Mutations in a minibinder modelled against a glutaredoxin-like domain

Target, a glutaredoxin-like domain (DUF836) from Moraxella cuniculi: MSTILSPSTRLILAQLNTNKHLLSHAHPDGTQIIAEILACFTTTHAAKTWYLLGTDGCHLCQIATQTVNQALSIITNPPTLATLDLSDSSDLLLVDMLGSSIPILIANNRLLCYPFGLMDITQIINP

Starting binder, 83 residues: QLSIAQEINQLLERFFYMKFGKANGKKAKKARRKLRRLRKRLLRILMLARWSGMSDEEIMAMVMEELEEAAEEEDFFDDDDDD

Predicted starting complex, target first:
């Protein structure tokens, strides 16, 4: 019953199932939502880190990783790409809320739900 | 009231309590680590089964089967051969 996600973040994340693009653009609460999501995991990476949220056994997560790495290969001084396993979340509600939307790319205060391609990733680099 | 992930965790906490009570100390700490690994495995089952179109009822049946298998392992929580 321990929760990290605030009620306002829960309301917004609950909308992702019907609006996968809700957080693919700038959102007034985007920084807070992402900070709360990342607080559910043990993250020790430096600033300028992108996160790919998925789980083991997820075929699409492997494809998404390749796509993100392709996009990053053309960037000067690219961010580090780190992976997070949703099953490691300390807030169990996050598993239920995001489990059907993985793989999810968390980058530049955006949350990109799969499917996404090279063009979508370049849009968050150069919005 | 509870999401499926929260129901799984509640079942796991009951499972742990029935095996070891609310004990603290050396063996309880090791058993807690193994419980976290089991929780992670069950949550992955939840996510992957949902992608396969399984209902919540079918998923909970799979979770109960995994817990029954864990309960039948005599040294699951008293074992030190896991890394």
């Amino acid at each position: 019953m321990s929760t990290i996600l605030s009620p306002s973040t829960r309301l917004i994340l609950a909308q992702l199932n019907t609006n996968k693009h809700l957080l693919s653009h700038a959102h007034p609460d985007g920084t807070q939502i992402i900070a709360e999501i990342l607080a559910c995991f043990t993250t020790t990476h430096a600033a300028k880190t992108w996160y790919l949220l998925g789980t083991d056994g997820c075929h699409l997560c492997q494809i998404a990783t390749q796509t993100v790495n392709q996009a990053l290969s053309i960037i000067t001084n690219p961010p580090t790409l780190a992976t997070l396993d949703l099953s490691d979340s300390s807030d169990l509600l996050l598993v239920d809320m995001l489990g059907s939307s993985i793989p999810i790319l968390i980058a530049n205060n955006r949350l990109l739900c799969y499917p996404f391609g090279l063009m979508d990733i370049t849009q968050i680099i150069n919005p | 009231q509870l999401s499926i992930a929260q129901e799984i965790n509640q079942l796991l906490e009951r499972f742990f309590y029935m095996k070891f009570g609310k004990a603290n100390g050396k063996k309880a700490k090791k058993a807690r680590r193994k419980l976290r690994r089991l929780r992670k495995r069950l949550l992955r089952i939840l996510m992957l089964a949902r992608w396969s179109g399984m209902s919540d009822e079918e998923i909970m049946a799979m979770v109960m089967e995994e817990l029954e298998e864990a309960a039948e392992e005599e040294d699951f929580f008293d074992d030190d051969d896991d890394d």

The site on the target comprised a largely helical stretch from Asp85 to Ser100, together with loop residues Thr55 to Cys58 and Ile102. It mixed acidic and nonpolar side chains, and the binder met it with its N-terminus and first two helices. All structures and changes in binding came from computation, not experiment. Each variant carried one binder mutation and was compared with the parent, the best design up to that point.

Next to the parent, the R44S variant was predicted to bind about equally well. Arg44, in binder helix 2, had rested against target Thr55 and Asp56 and formed a salt bridge with Asp85. Serine made only a hydrogen bond to Thr55, but binder Lys40 took up the pairing with Asp85, which may have offset the loss. The parent was kept.

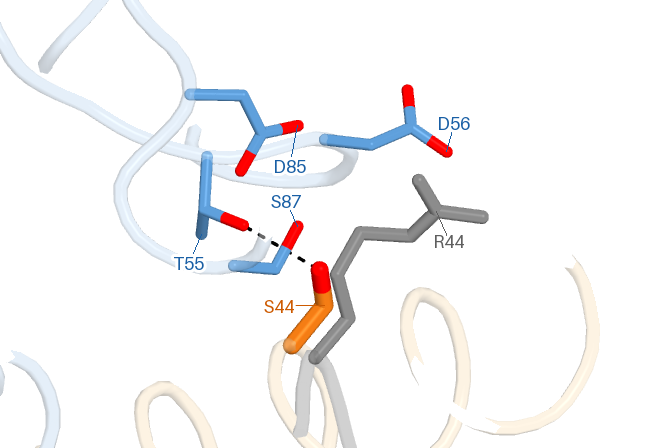
R44S, with the old side chain in gray, the new one in orange and target Thr55, Asp56, Asp85 and Ser87 in blue. These views use one predicted model apiece and draw its polar contacts as dashes; a bond that most other predictions lack is treated as absent in the text.

In the model, K40D appeared to leave the binder far worse at binding, and it was not adopted. Lys40, in helix 2, had lain against target Ser87 and formed a salt bridge with Asp88. The variant could not be placed reliably on the target, so its contacts were unknown, but repulsion between aspartates was a plausible cause.

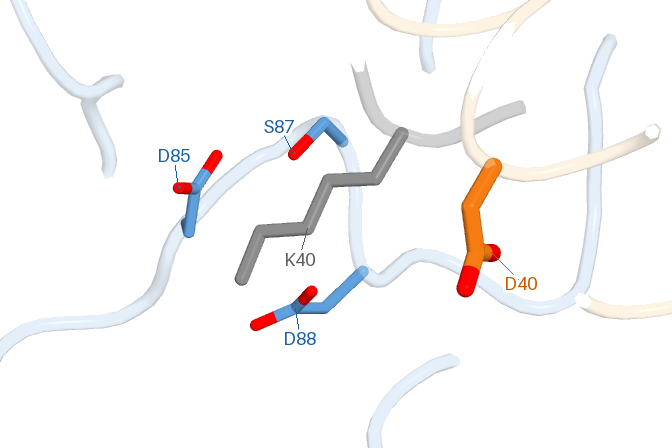
K40D beside target Asp85, Ser87 and Asp88.

The predicted interaction benefited from W51L, and this variant became the parent. Trp51, in helix 2, had touched target Cys58 and Ile102 and hydrogen-bonded to the Gly99 backbone. Leucine instead lay against Ser100 and Ile102. Binder Leu43 also reached target Leu92, and binder Leu48 reached target Thr55 and Cys58, suggesting that the smaller side chain let the helix settle more snugly.

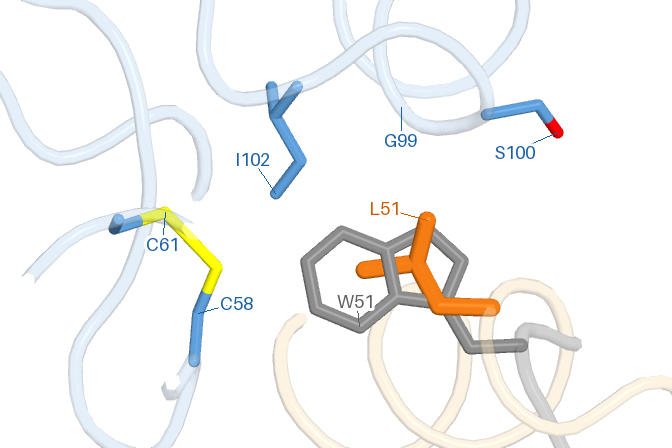
W51L among target Cys58, Cys61, Gly99, Ser100 and Ile102.

With R39H in the binder, predicted affinity fell, and arginine was retained. Arg39, in helix 2, had made no persistent contact with the target. Histidine leaned on target Leu92 while binder Leu43 lost its hold there, so the ring may have displaced a better nonpolar partner.

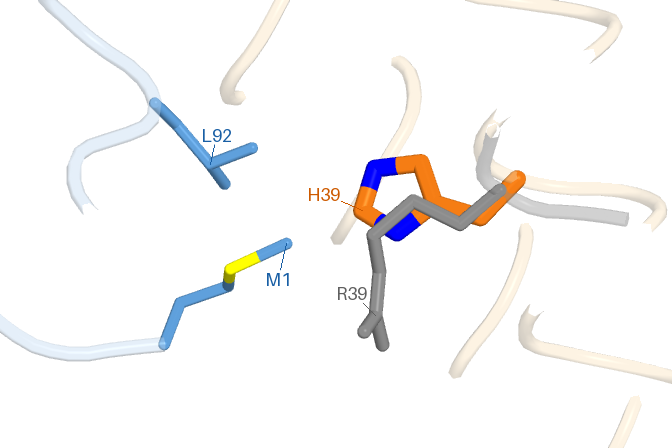
R39H near target Met1 and Leu92.

The A5S variant roughly matched the parent in computed binding and did not replace it. Ala5, in helix 1, had nestled against target Leu92 and Val95, with a backbone hydrogen bond to Asp96. Serine kept that bond and traded the nonpolar contacts for a side-chain hydrogen bond to Asp96, apparently an even exchange.

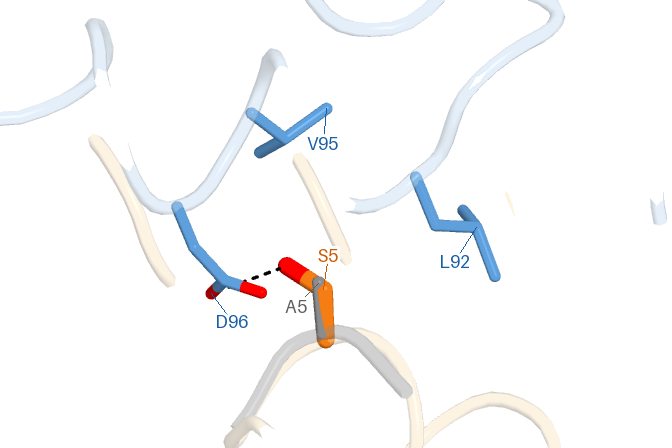
A5S with target Leu92, Val95 and Asp96.

Predicted affinity was diminished by A5L, which was set aside. Leucine touched target Leu92 and Asp96 but lacked alanine's Val95 contact and backbone hydrogen bond, and binder Ser3 came away from Asp96. New hydrogen bonds from binder Arg39 and Arg44 evidently did not compensate. The larger side chain probably held the start of helix 1 off the target.

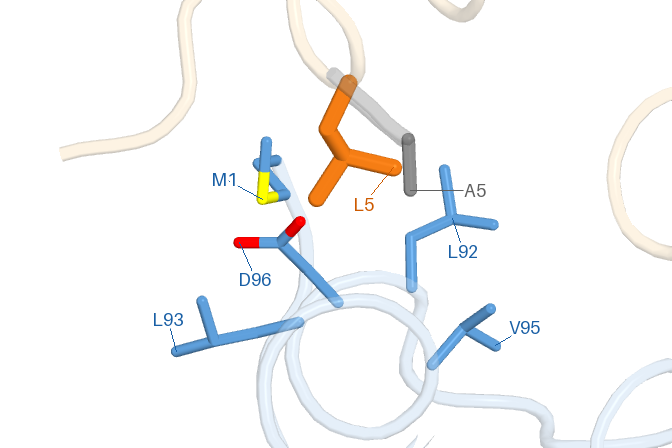
A5L with target Met1, Leu92, Leu93, Val95 and Asp96.

The A5R variant was also predicted to bind worse than the parent, which stood. Arginine formed a salt bridge with target Asp96 and a hydrogen bond to the Leu92 backbone, but gave up alanine's Val95 contact and backbone bond. Binder Ser3, Asn9 and Leu43 lost packing against target Asp96, Leu92 and Ser87, respectively. Size seemed to matter more here than complementary charge.

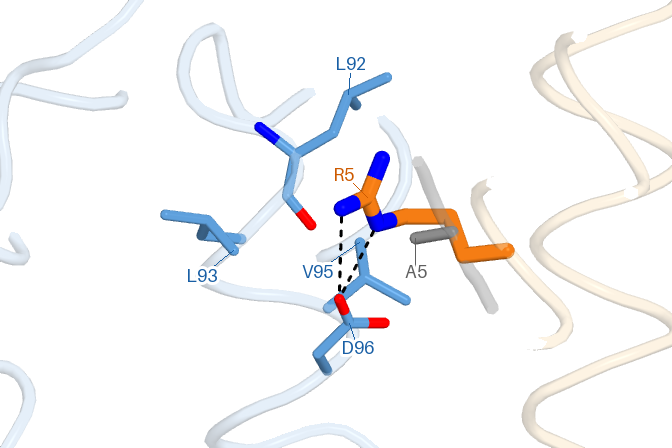
A5R with target Leu92, Leu93, Val95 and Asp96.

L43I appeared to make the modelled binding far worse and was dropped. Leu43, in helix 2, had spanned target Ser87, Leu92 and Val95, whereas isoleucine missed Leu92. Branching nearer the backbone may have limited its reach, although this small change in contacts hardly accounted for so large a drop.

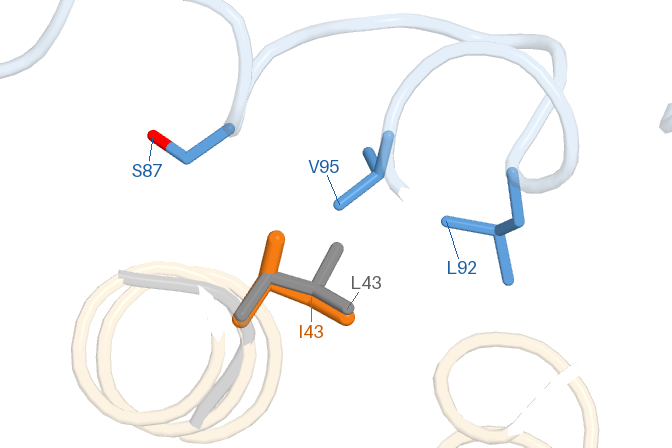
L43I against target Ser87, Leu92 and Val95.

The computed interaction gained from M47I, which was carried forward with W51L. Met47, in helix 2, had contacted target Thr55, Leu86, Ser87, Val95 and Gly99. Isoleucine released Thr55 and Gly99, kept the others and added Ile102, while binder Leu43 slipped off target Val95. A compact, less flexible side chain may have fitted this largely nonpolar patch better.

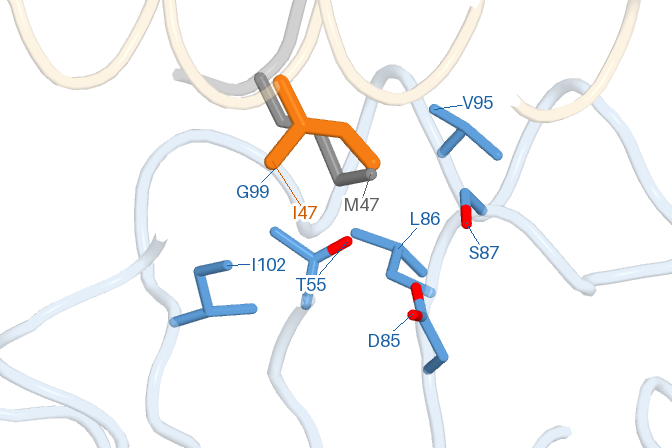
M47I among target Thr55, Asp85, Leu86, Ser87, Val95, Gly99 and Ile102.

When R39K was introduced, predicted affinity held about level, and the parent was unchanged. Arg39 had only grazed target Ser87, Ser89, Ser90 and Leu92, and lysine merely brushed Leu92. Either flexible, basic residue seemed acceptable at this edge of the interface.

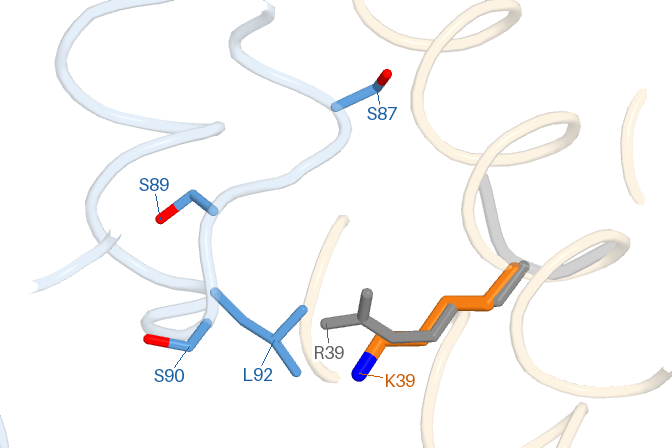
R39K near target Ser87, Ser89, Ser90 and Leu92.

K40D, now made in the parent carrying W51L and M47I, fell far short of it in predicted binding and was discarded. Lys40 had formed salt bridges with target Asp85 and Asp88. Aspartate lost these and set its own negative charge close to Asp88, supporting an electrostatic explanation.

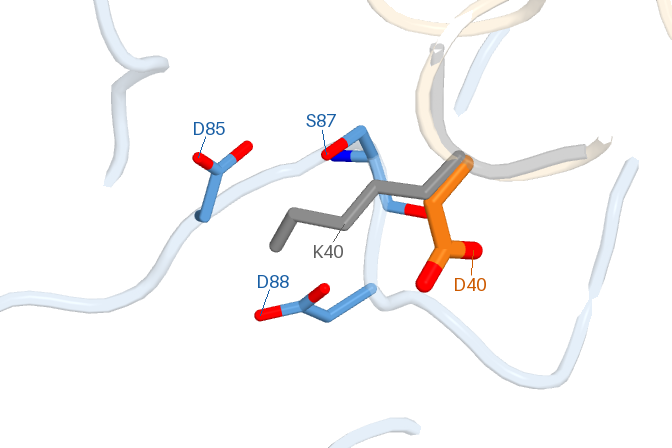
K40D facing target Asp85, Ser87 and Asp88.

Computed affinity declined with R44Y, so Arg44 stayed. Like arginine in this parent, tyrosine lay against target Asp56, and it added a hydrogen bond to that residue's backbone. Despite some gains elsewhere, binder Leu48 lost target Gly57 and Cys58, and binder Ile47 lost target Ile102. The rigid ring may have propped helix 2 away from the loop.

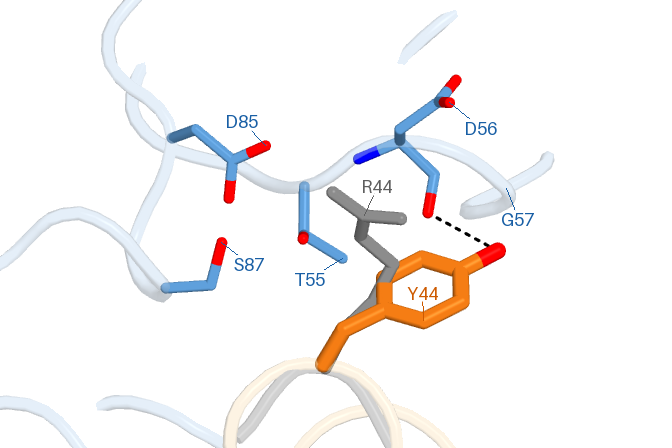
R44Y with target Thr55, Asp56, Gly57, Asp85 and Ser87.

Relative to the parent, the R44F variant was predicted to bind far worse and was not kept. Phenylalanine touched target Thr55 as well as Asp56, but binder Leu48 again lost target Gly57 and Cys58. The ring presumably imposed the same strain as tyrosine without a hydrogen bond to soften it.

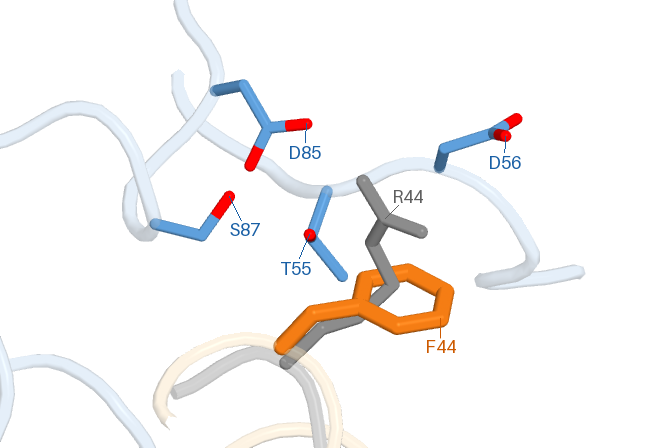
R44F with target Thr55, Asp56, Asp85 and Ser87.

In the model, S3T appeared to improve binding, and it joined W51L and M47I in the parent. In the binder's N-terminal loop, threonine touched and hydrogen-bonded to target Asp96 just as serine had, while binder Leu43 regained target Val95. The added methyl group may have steadied the loop, but the contacts at position 3 did not explain the gain.

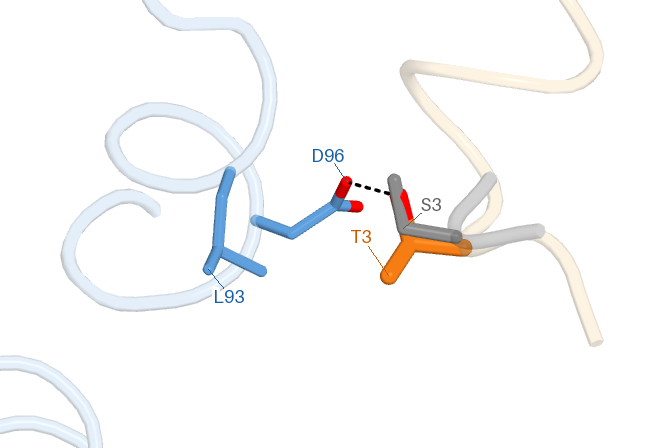
S3T near target Leu93 and Asp96.

The predicted interaction was essentially unaffected by N9M, which was not taken up. Asparagine and methionine at this helix 1 position both rested on target Leu92, and the more hydrophobic side chain found no further partner.

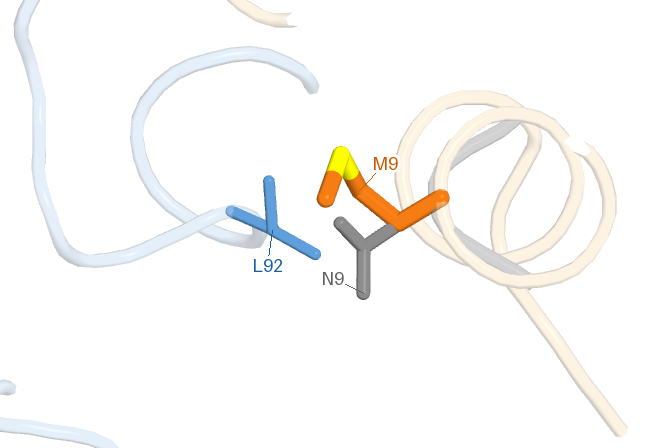
N9M beside target Leu92.

With I4L in the binder, expected affinity stayed about the same, and Ile4 remained. Both side chains at this helix 1 position only skimmed target Asp96, so their difference in shape probably mattered little.

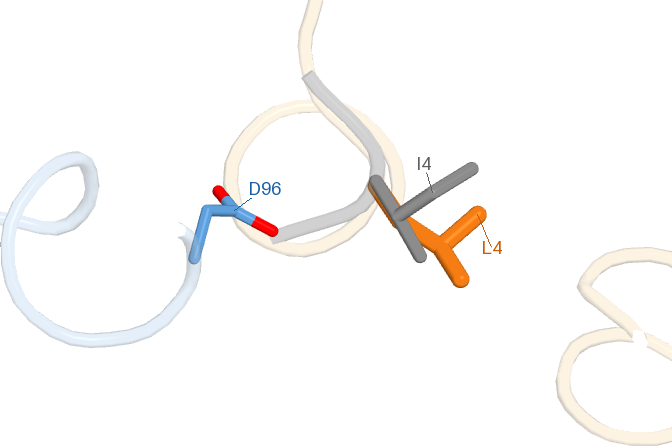
I4L near target Asp96.

The L51M variant was about level with the parent in modelled binding, and leucine was kept. Methionine preserved the contact with target Ile102 and exchanged Ser100 for Cys58, while binder Arg44 gained a salt bridge with target Asp56. Either medium-sized nonpolar residue seemed to suit this spot.

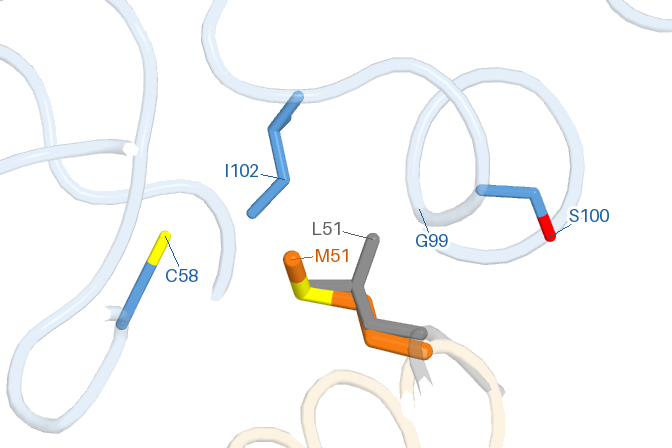
L51M among target Cys58, Gly99, Ser100 and Ile102.

Predicted affinity was roughly retained with K29R, and the parent stood. Neither lysine nor arginine at this helix 2 position made lasting contact with the target, and the charge was conserved.

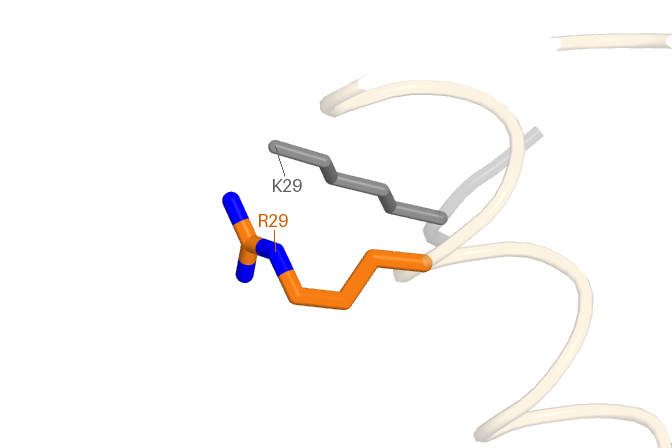
K29R, with no target residue close enough to be drawn.

The best design combined S3T, M47I and W51L. It had a confidently modelled interface and was predicted to bind far better than the starting binder.

Final binder: QLTIAQEINQLLERFFYMKFGKANGKKAKKARRKLRRLRKRLLRILILARLSGMSDEEIMAMVMEELEEAAEEEDFFDDDDDD

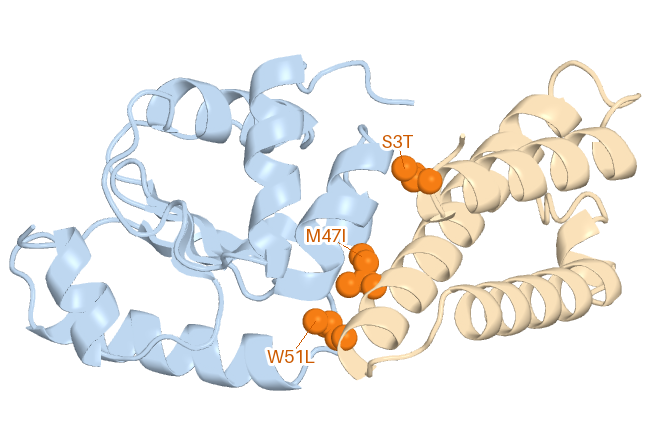
The final complex, with the target in pale blue, the binder in pale orange and side chains that differ from the start as orange spheres.

Overall, the predictions favored a closely fitted aliphatic face on binder helix 2. Leu43 covered target Ser87, Leu92 and Val95, and isoleucine was a very poor substitute. Isoleucine was preferred to methionine at position 47, against target Leu86, Val95 and Ile102. Leu48 lay along target Thr55, Gly57 and Cys58, and position 51, beside target Ile102, favored leucine or methionine over tryptophan.

Around this face, the predictions favored basic and hydrogen-bonding partners for the target's aspartates. Binder Lys40 paired with target Asp85 and Asp88, and reversing its charge was strongly disfavored. Binder Arg44 also paired with Asp85; serine was tolerated there in the starting design, whereas aromatic rings were best avoided. Target Asp96 was met by binder Arg50, which was never varied, by position 3, preferably threonine, and by the backbone of position 5, which called for a small residue such as alanine or serine rather than leucine or arginine. Position 39 favored arginine or lysine over histidine, while positions 4, 9 and 29 were indifferent to the substitutions tried.